Side-chain swaps in a minibinder against a Cognatishimia polyketide cyclase family protein

The target is a Cognatishimia protein annotated as polyketide cyclase / dehydrase and lipid transport.

Target sequence: MEFTAKDDLDVPIEAAFDLLSDYDVIERMAMRRGVEVQRHNPEKPIGLGTSWDVEFEWRGKDVPMQAQIIKYERPDVLEIEAIMPGMDVVVHFELVALSKKRTRMHFHATSTAKTLPMRLLLQSLKLARSSIDRKIKERVSMQCRNLEERYAQAA

Starting binder sequence: NDDDEIGPNGADRREFKKFARAFYEDLGGEDAREEALEFLRELVVVLKESGVSPENIKQFAEDFKSEL

A model of the two together, with the target as the first chain:
């Protein structure tokens, strides 16, 4: 099942990529929400092959997840694979320079169910496709606003 | 707003029912009926939170139950 969204941000493309891929900040934000996150080899710079063990709560259960950067093509492409029980998700960010000061973010996610319960979940979510697409667009827009705010603070 | 990929699309409903039947049998069939209904309630909660209409949730639940 695939999900897409796009939005624009007033950030130069190289800065947008660096902020989007600033996983030190992302890890702190996740921990504030009660998500357990452990980066493998934390002394290495963020890049291709960087990976994490993640644990989050969903409906009273702790869900383990392994995340890895599988594409890291600065300043244009960031792709992350998330592997969890019964489901794999690939998240793809593509950045396009609109000008020297403005970037377009393309978000694409693909969910692949590997168990019968997860196949039922994905089939059921097709009934909510329009609502999910709207929520994803809102989340991508919030991410763009977050990057703009962080860019302004770093300036 | 539904995308119409599933309803009243017979092919998507048949595929869903096929997975529901396989799931029910994998749980243990008749002996796991209550467990299957618990899973359905969780799916219904997800659908409600995702903004699916009550009418489409009802049809979804009927399709799932038809395989029990």
């Amino acid at each position: 099942m695939e999900f897409t969204a796009k939005d624009d941000l007033d950030v130069p493309i190289e800065a947008a990529f660096d902020l989007l891929s600033d996983y030190d900040v992302i890890e702190r934000m996740a921990m504030r929400r009660g998500v357990e996150v452990q980066r493998h080899n934390p002394e290495k710079p963020i890049g291709l092959g960087t990976s994490w063990d993640v644990e989050f709560e969903w409906r009273g259960k702790d869900v383990p997840m392994q995340a890895q950067i599988i594409k890291y093509e600065r300043p244009d492409v960031l792709e992350i694979e998330a592997i969890m029980p019964g489901m794999d998700v690939v998240v793809h960010f593509e950045l396009v320079a609109l000008s020297k000061k403005r970037t377009r973010m393309h978000f694409h996610a693909t969910s692949t169910a590997k168990t019968l319960p997860m196949r039922l979940l994905l089939q059921s979510l097709k009934l909510a496709r329009s609502s999910i697409d709207r929520k994803i667009k809102e989340r991508v827009s919030m991410q763009c606003r977050n990057l703009e705010e962080r860019y302004a603070q770093a300036a | 707003n539904d995308d119409d990929e599933i309803g009243p699309n017979g092919a998507d409903r048949r595929e869903f029912k096929k997975f529901a039947r396989a799931f029910y049998e994998d749980l243990g069939g008749e002996d796991a009926r209550e467990e299957a209904l618990e899973f359905l309630r969780e799916l219904v909660v997800v659908l409600k939170e995702s903004g699916v209409s009550p009418e489409n949730i009802k049809q979804f639940a009927e399709d799932f139950k038809s395989e029990l």

All structures and binding outcomes described here are computed predictions, not measurements.

Round 1 makes the swap V52→M in a binder loop, and predicted binding is about the same as for the starting design. Neither version settles into a reliable position on the target, so there are no contacts to compare. The starting design remains the baseline, the best design so far, on which each new swap is made.

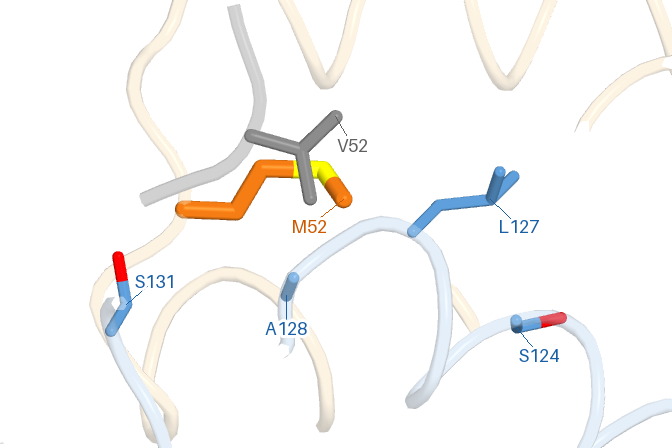
V52→M near target S124, L127, A128 and S131, with the old side chain in gray, the new one in orange and target residues in blue. Dashes in these pictures mark polar contacts in a single prediction; the description keeps to bonds found in a majority of the models.

Round 2 tries F16→K in the binder's first helix, and the variant is predicted to bind worse. An aromatic ring gives way to a flexible, positively charged chain, but with both placements uncertain, the loss cannot be traced to a contact. F16 stays.

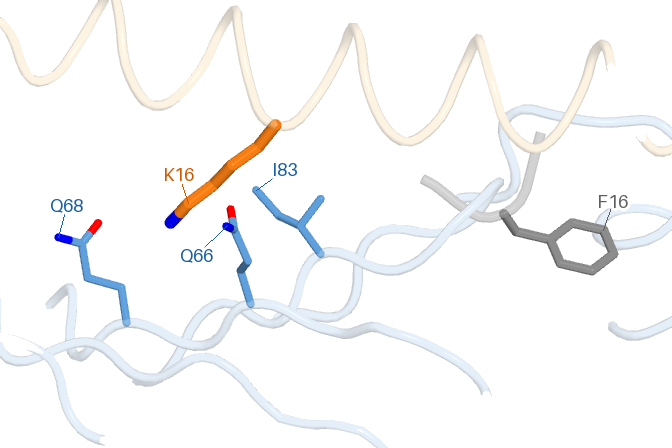
F16→K with target Q66, Q68 and I83, the old binder laid onto the new pose.

Round 3 places F60→H in the binder's third helix. This swap is expected to help greatly. Where the phenylalanine version had no dependable placement, H60 hydrogen-bonds to target S124 and rests against both S124 and L127. Histidine keeps a flat ring while adding polar nitrogens, which plausibly suits a site where a hydroxyl sits beside a hydrophobic side chain. The variant becomes the baseline.

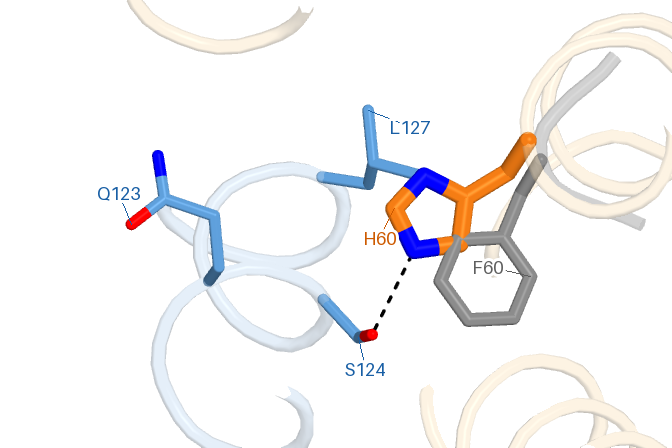
F60→H beside target Q123, S124 and L127.

In round 4, F16→A is expected to hurt badly. The baseline's F16 lies against target L120 and Q123, whereas the alanine variant cannot be placed with confidence. A methyl group is probably too small to fill the space of the ring, and the swap is dropped.

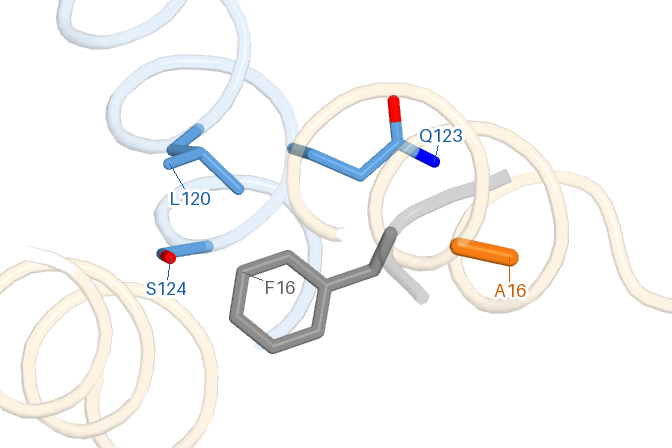
F16→A with target L120, Q123 and S124, the variant laid onto the earlier design's pose.

Round 5 combines F39→Y + F64→R, in the binder's second and third helices, and the pair is predicted to bind far worse. Beforehand, F39 contacts target P117 and L120, and F64 grazes L120. Afterward, the binder has no clear docking position. Bringing a hydroxyl and a charge to this nonpolar patch may be costly, though neither swap can be blamed alone. Both are discarded.

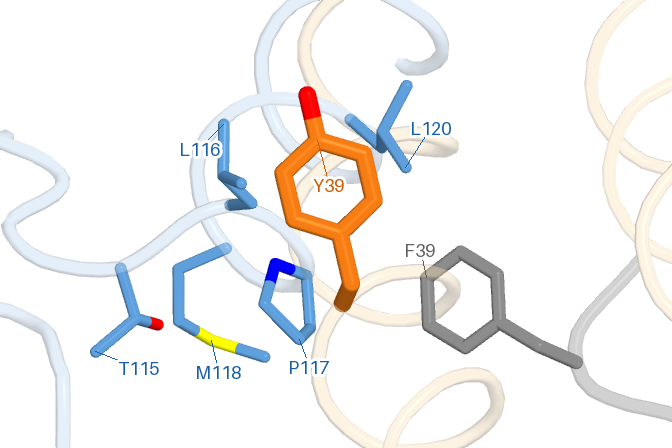
F39→Y near target L116, P117 and L120, the variant laid onto the earlier design's pose.

Round 6, D12→L + F39→W, leaves predicted binding essentially unchanged. In the first helix, D12 had a salt bridge to target K126 and a backbone hydrogen bond with target Q123, while L12 only brushes K126. W39 preserves the packing against target P117 and L120. Elsewhere, target Q123 loses binder F16 but gains F19 and a hydrogen bond from E15, and binder E49 forms a backbone hydrogen bond with target K135. Gains and losses may cancel, and the baseline stands.

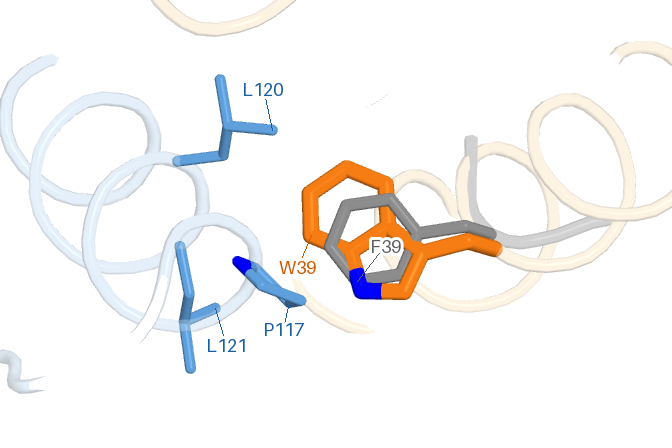
F39→W beside target P117, L120 and L121.

With D12→S + F16→I in round 7, the design is predicted to bind far worse. Uncharged S12 gives up the salt bridge to target K126 and only skims Q123. I16 still reaches target Q123 but no longer L120, although binder F64 now leans on that leucine. Either loss could matter, and neither swap is kept.

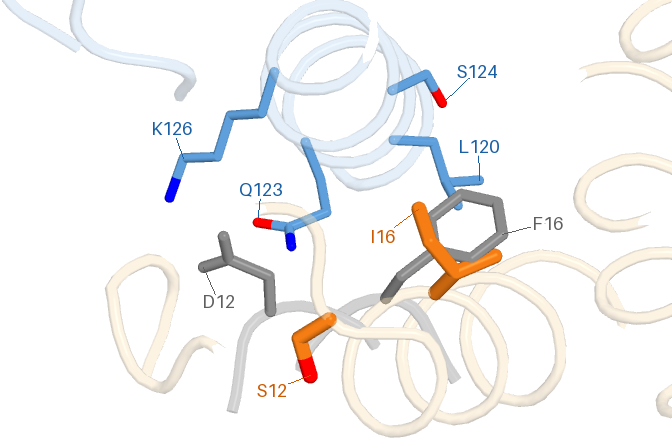
D12→S + F16→I with target L120, Q123, S124 and K126.

Round 8 tests V46→E in the binder's second helix, with little expected effect. Valine packs against target W58 and R59, whereas glutamate forms a salt bridge with R59. The charge pair seems to repay the lost packing and no more, so the baseline keeps V46.

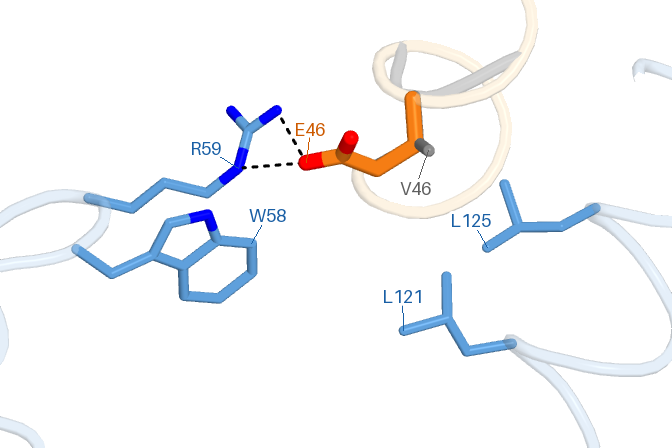
V46→E near target W58, R59, L121 and L125.

Round 9 makes A22→I in the first helix, and predicted binding holds level. Both side chains touch target L116, so the added bulk finds no new partner. Target Q123 gains a hydrogen bond from binder E15 but loses its backbone hydrogen bond with binder D12 and its packing with F16, while binder F19 leaves target L120. A22 is retained.

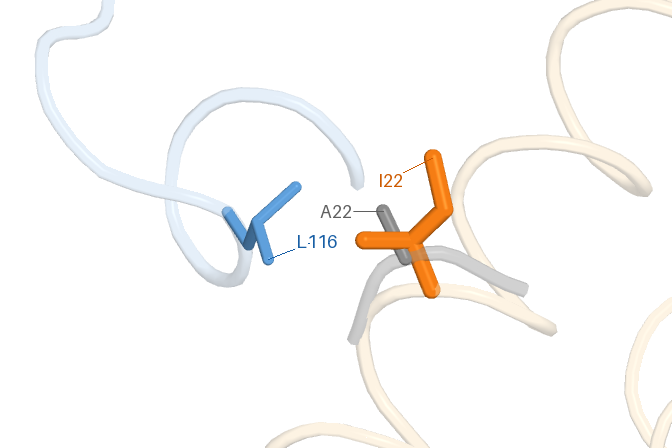
A22→I beside target L116.

In round 10, F39→V is expected neither to help nor to hurt. The short valine loses the ring's contacts with target P117 and L120 and makes no lasting ones of its own. Binder F64 settles against target L120 and binder V45 against target R59, which may compensate. The baseline is unchanged.

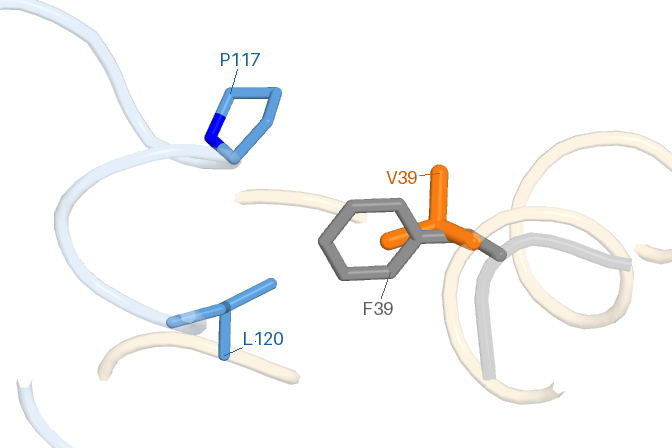
F39→V with target P117 and L120.

Round 11 tries F39→I, which is predicted to bind worse. Isoleucine holds on to target P117 but not L120. Binder D12 also loses its bonds to target Q123 and K126, and binder E15 leaves Q123, although binder F19 and F64 gain packing. Since valine is tolerated here, these wider shifts are a likelier cause than the missing ring alone. F39 stays.

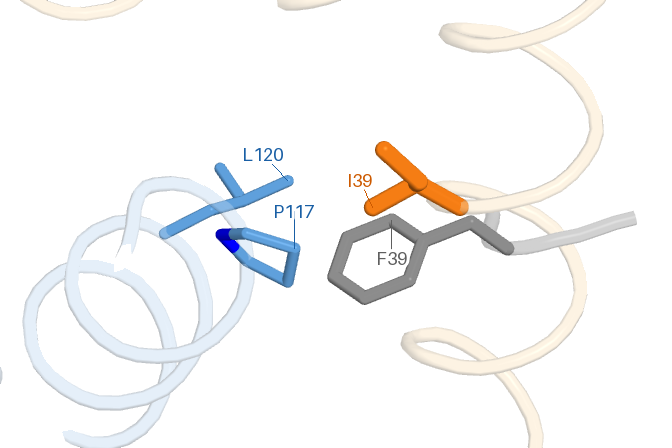
F39→I with target P117 and L120.

Round 12 pairs F39→A + H60→F, and the expected harm is large. The binder no longer has a trustworthy placement. Alanine removes the ring that met target P117 and L120, and phenylalanine cannot make histidine's hydrogen bond to target S124. Round 3 suggests that reverting position 60 matters, but alanine's share is unknown. The pair is set aside.

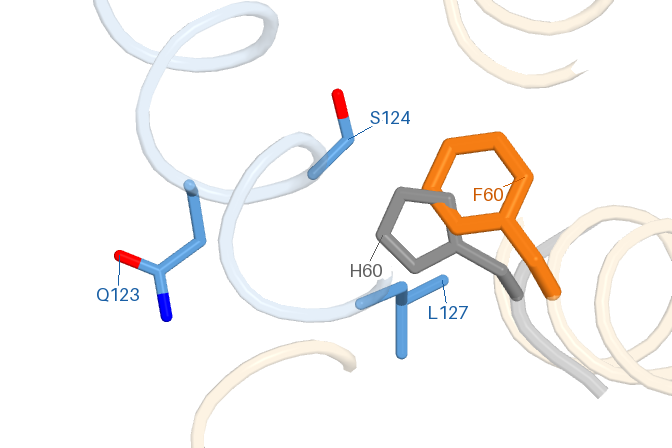
H60→F beside target Q123, S124 and L127.

Round 13 introduces F16→Y + L47→I, and this variant is predicted to bind far worse. In the baseline, F16 meets target L120 and Q123, and L47, in the second helix, meets target S124 and L127. With both swaps, the docking becomes uncertain. An extra hydroxyl or a branch nearer the backbone might disturb a close fit, but the two effects cannot be separated. Neither is adopted.

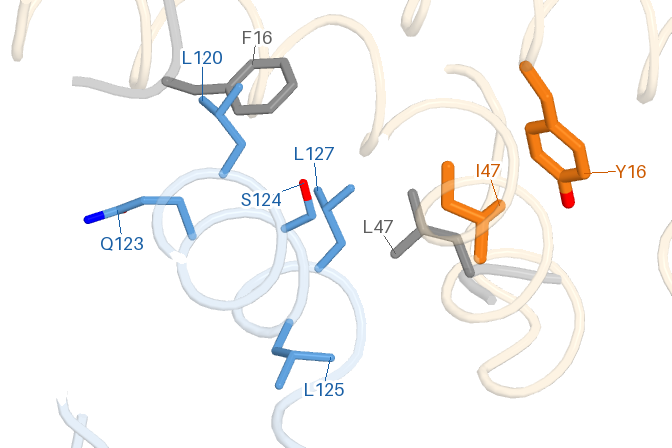
F16→Y + L47→I with target L120, Q123, S124, L125 and L127.

Round 14 takes F16→I alone, and it is expected to hurt severely. I16 keeps contact with target Q123 but loses L120, and binder D12 loses its bonds to target Q123 and K126. This swap is therefore enough for a large drop without the serine of round 7. The site appears to need phenylalanine's reach and flat shape as well as its hydrophobicity, and F16 remains.

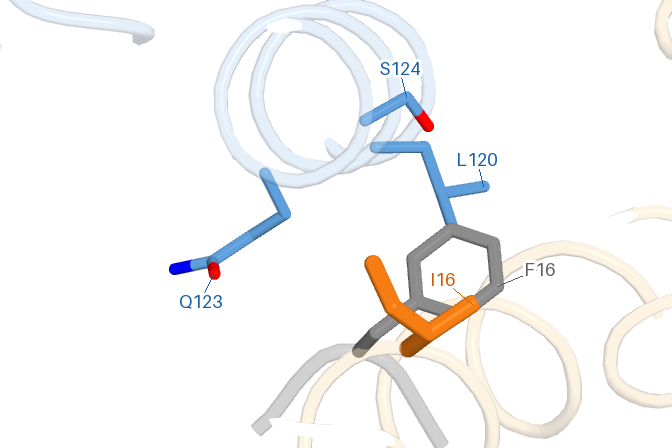
F16→I near target L120, Q123 and S124.

In round 15, V46→I gives a design predicted to bind better. Isoleucine maintains valine's packing against target W58 and R59 and also reaches target L121. Its extra carbon probably fills this largely hydrophobic site more completely. I46 joins H60 in the baseline.

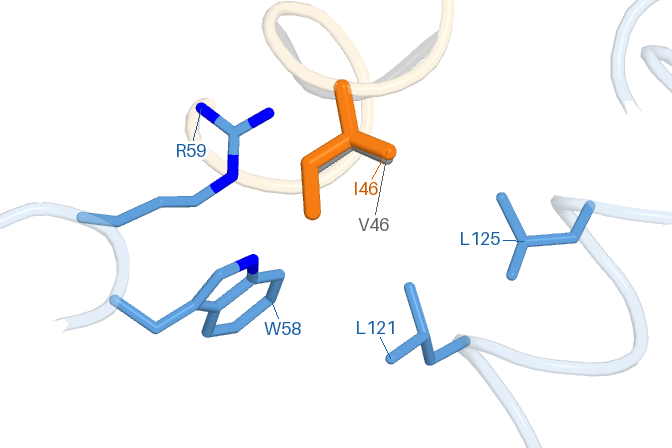
V46→I near target W58, R59, L121 and L125.

Round 16 applies V45→S + S50→L in the second helix, and together they are expected to help. V45 made only glancing contact with target R59, whereas S45 hydrogen-bonds to it. L50 keeps the backbone hydrogen bond with target S131 and adds packing against target A128 and I132. Binder F19, L43 and L47 gain contacts with target L116, L120 and L127, respectively, while I46 loses target L121. Each new side chain seems suited to its surroundings, but the credit belongs to the pair, and both enter the baseline.

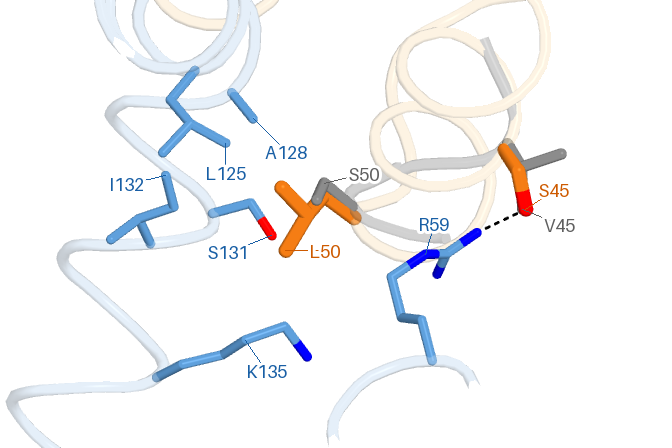
V45→S + S50→L with target R59, A128, S131 and I132.

Round 17 tests I46→D, and the result is predicted to bind worse. Aspartate exchanges packing against target W58 and R59 for a salt bridge with R59. That arginine in turn loses its bonds to binder S45 and E49, and binder L43 parts from target L120. The acid may compete for an arginine that already has partners while leaving W58 less covered. I46 is kept.

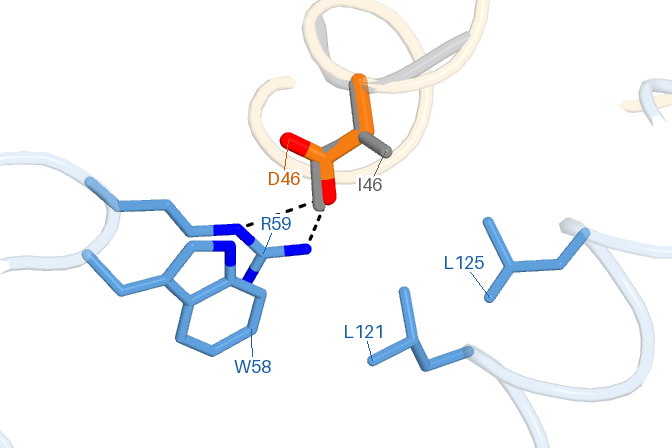
I46→D near target W58, R59, L121 and L125.

Round 18 combines G7→M + F19→E, with no appreciable change in predicted binding. Binder position 7 lies in a loop and has no persistent target contact either way. In the first helix, F19 lies across target L116, R119, L120 and Q123, while E19 loses L116, keeps the rest and adds a salt bridge to R119. That bridge may offset the lost packing, which extends to binder E15, L43 and L47. Neither swap is carried forward.

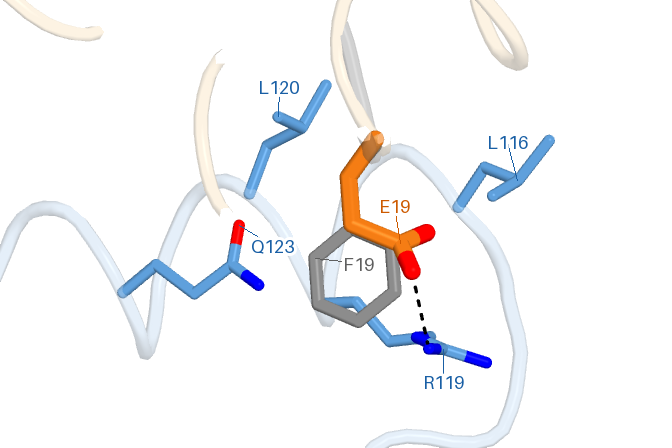
F19→E beside target L116, R119, L120 and Q123.

Round 19 makes E5→H in a binder loop, and the expected effect is neutral. Neither side chain engages the target consistently, which probably explains why removing the negative charge matters so little. The baseline keeps E5.

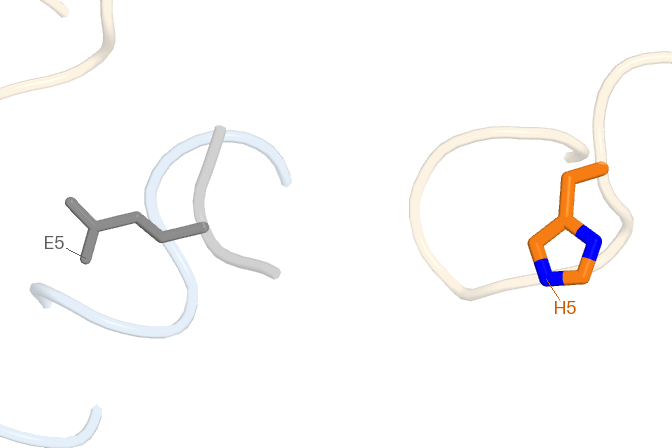
E5→H, the old binder laid onto the new pose, with no target residue near enough to draw.

The best design of the series is the baseline from round 16, carrying V45→S + V46→I + S50→L + F60→H. It is predicted to bind far better than the starting design, and its interface is modelled with confidence.

Final binder sequence: NDDDEIGPNGADRREFKKFARAFYEDLGGEDAREEALEFLRELVSILKELGVSPENIKQHAEDFKSEL

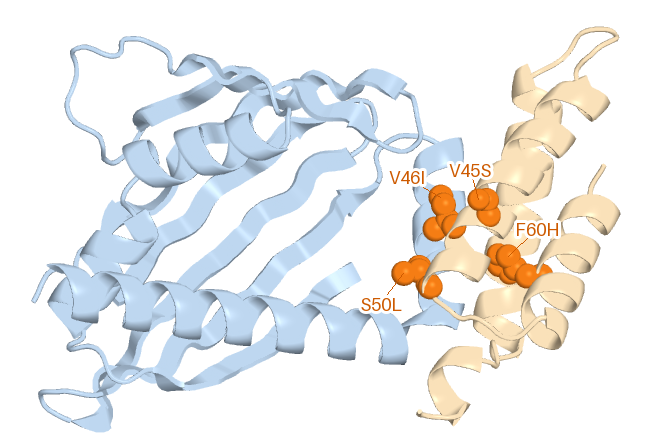
The whole final complex, with the target in pale blue, the binder in pale orange and the side chains that differ from the start as orange spheres.

Against this target, the predictions favor hydrophobic cover along the helical stretch from L116 to I132, with polar partners for target S124, K126 and R59. The clearest preferences in the binder are histidine at 60, whose ring can hydrogen-bond to target S124, and phenylalanine at 16, against target L120 and Q123. In the binder's second helix, they favor isoleucine at 46 beside target W58 and, as a pair, a small polar serine at 45 and a hydrophobic leucine at 50. Binder F19, F23, F39, L43, L47 and F64 add packing, while D12, E42 and E49 supply salt bridges.

The predictions argue against alanine, isoleucine or lysine at binder position 16, phenylalanine at 60, aspartate at 46 and isoleucine at 39, although 39 tolerates valine. They also disfavor the combinations F39→Y + F64→R and F16→Y + L47→I. The swaps tried at loop positions 5 and 7, which do not engage the target, offer no expected gain.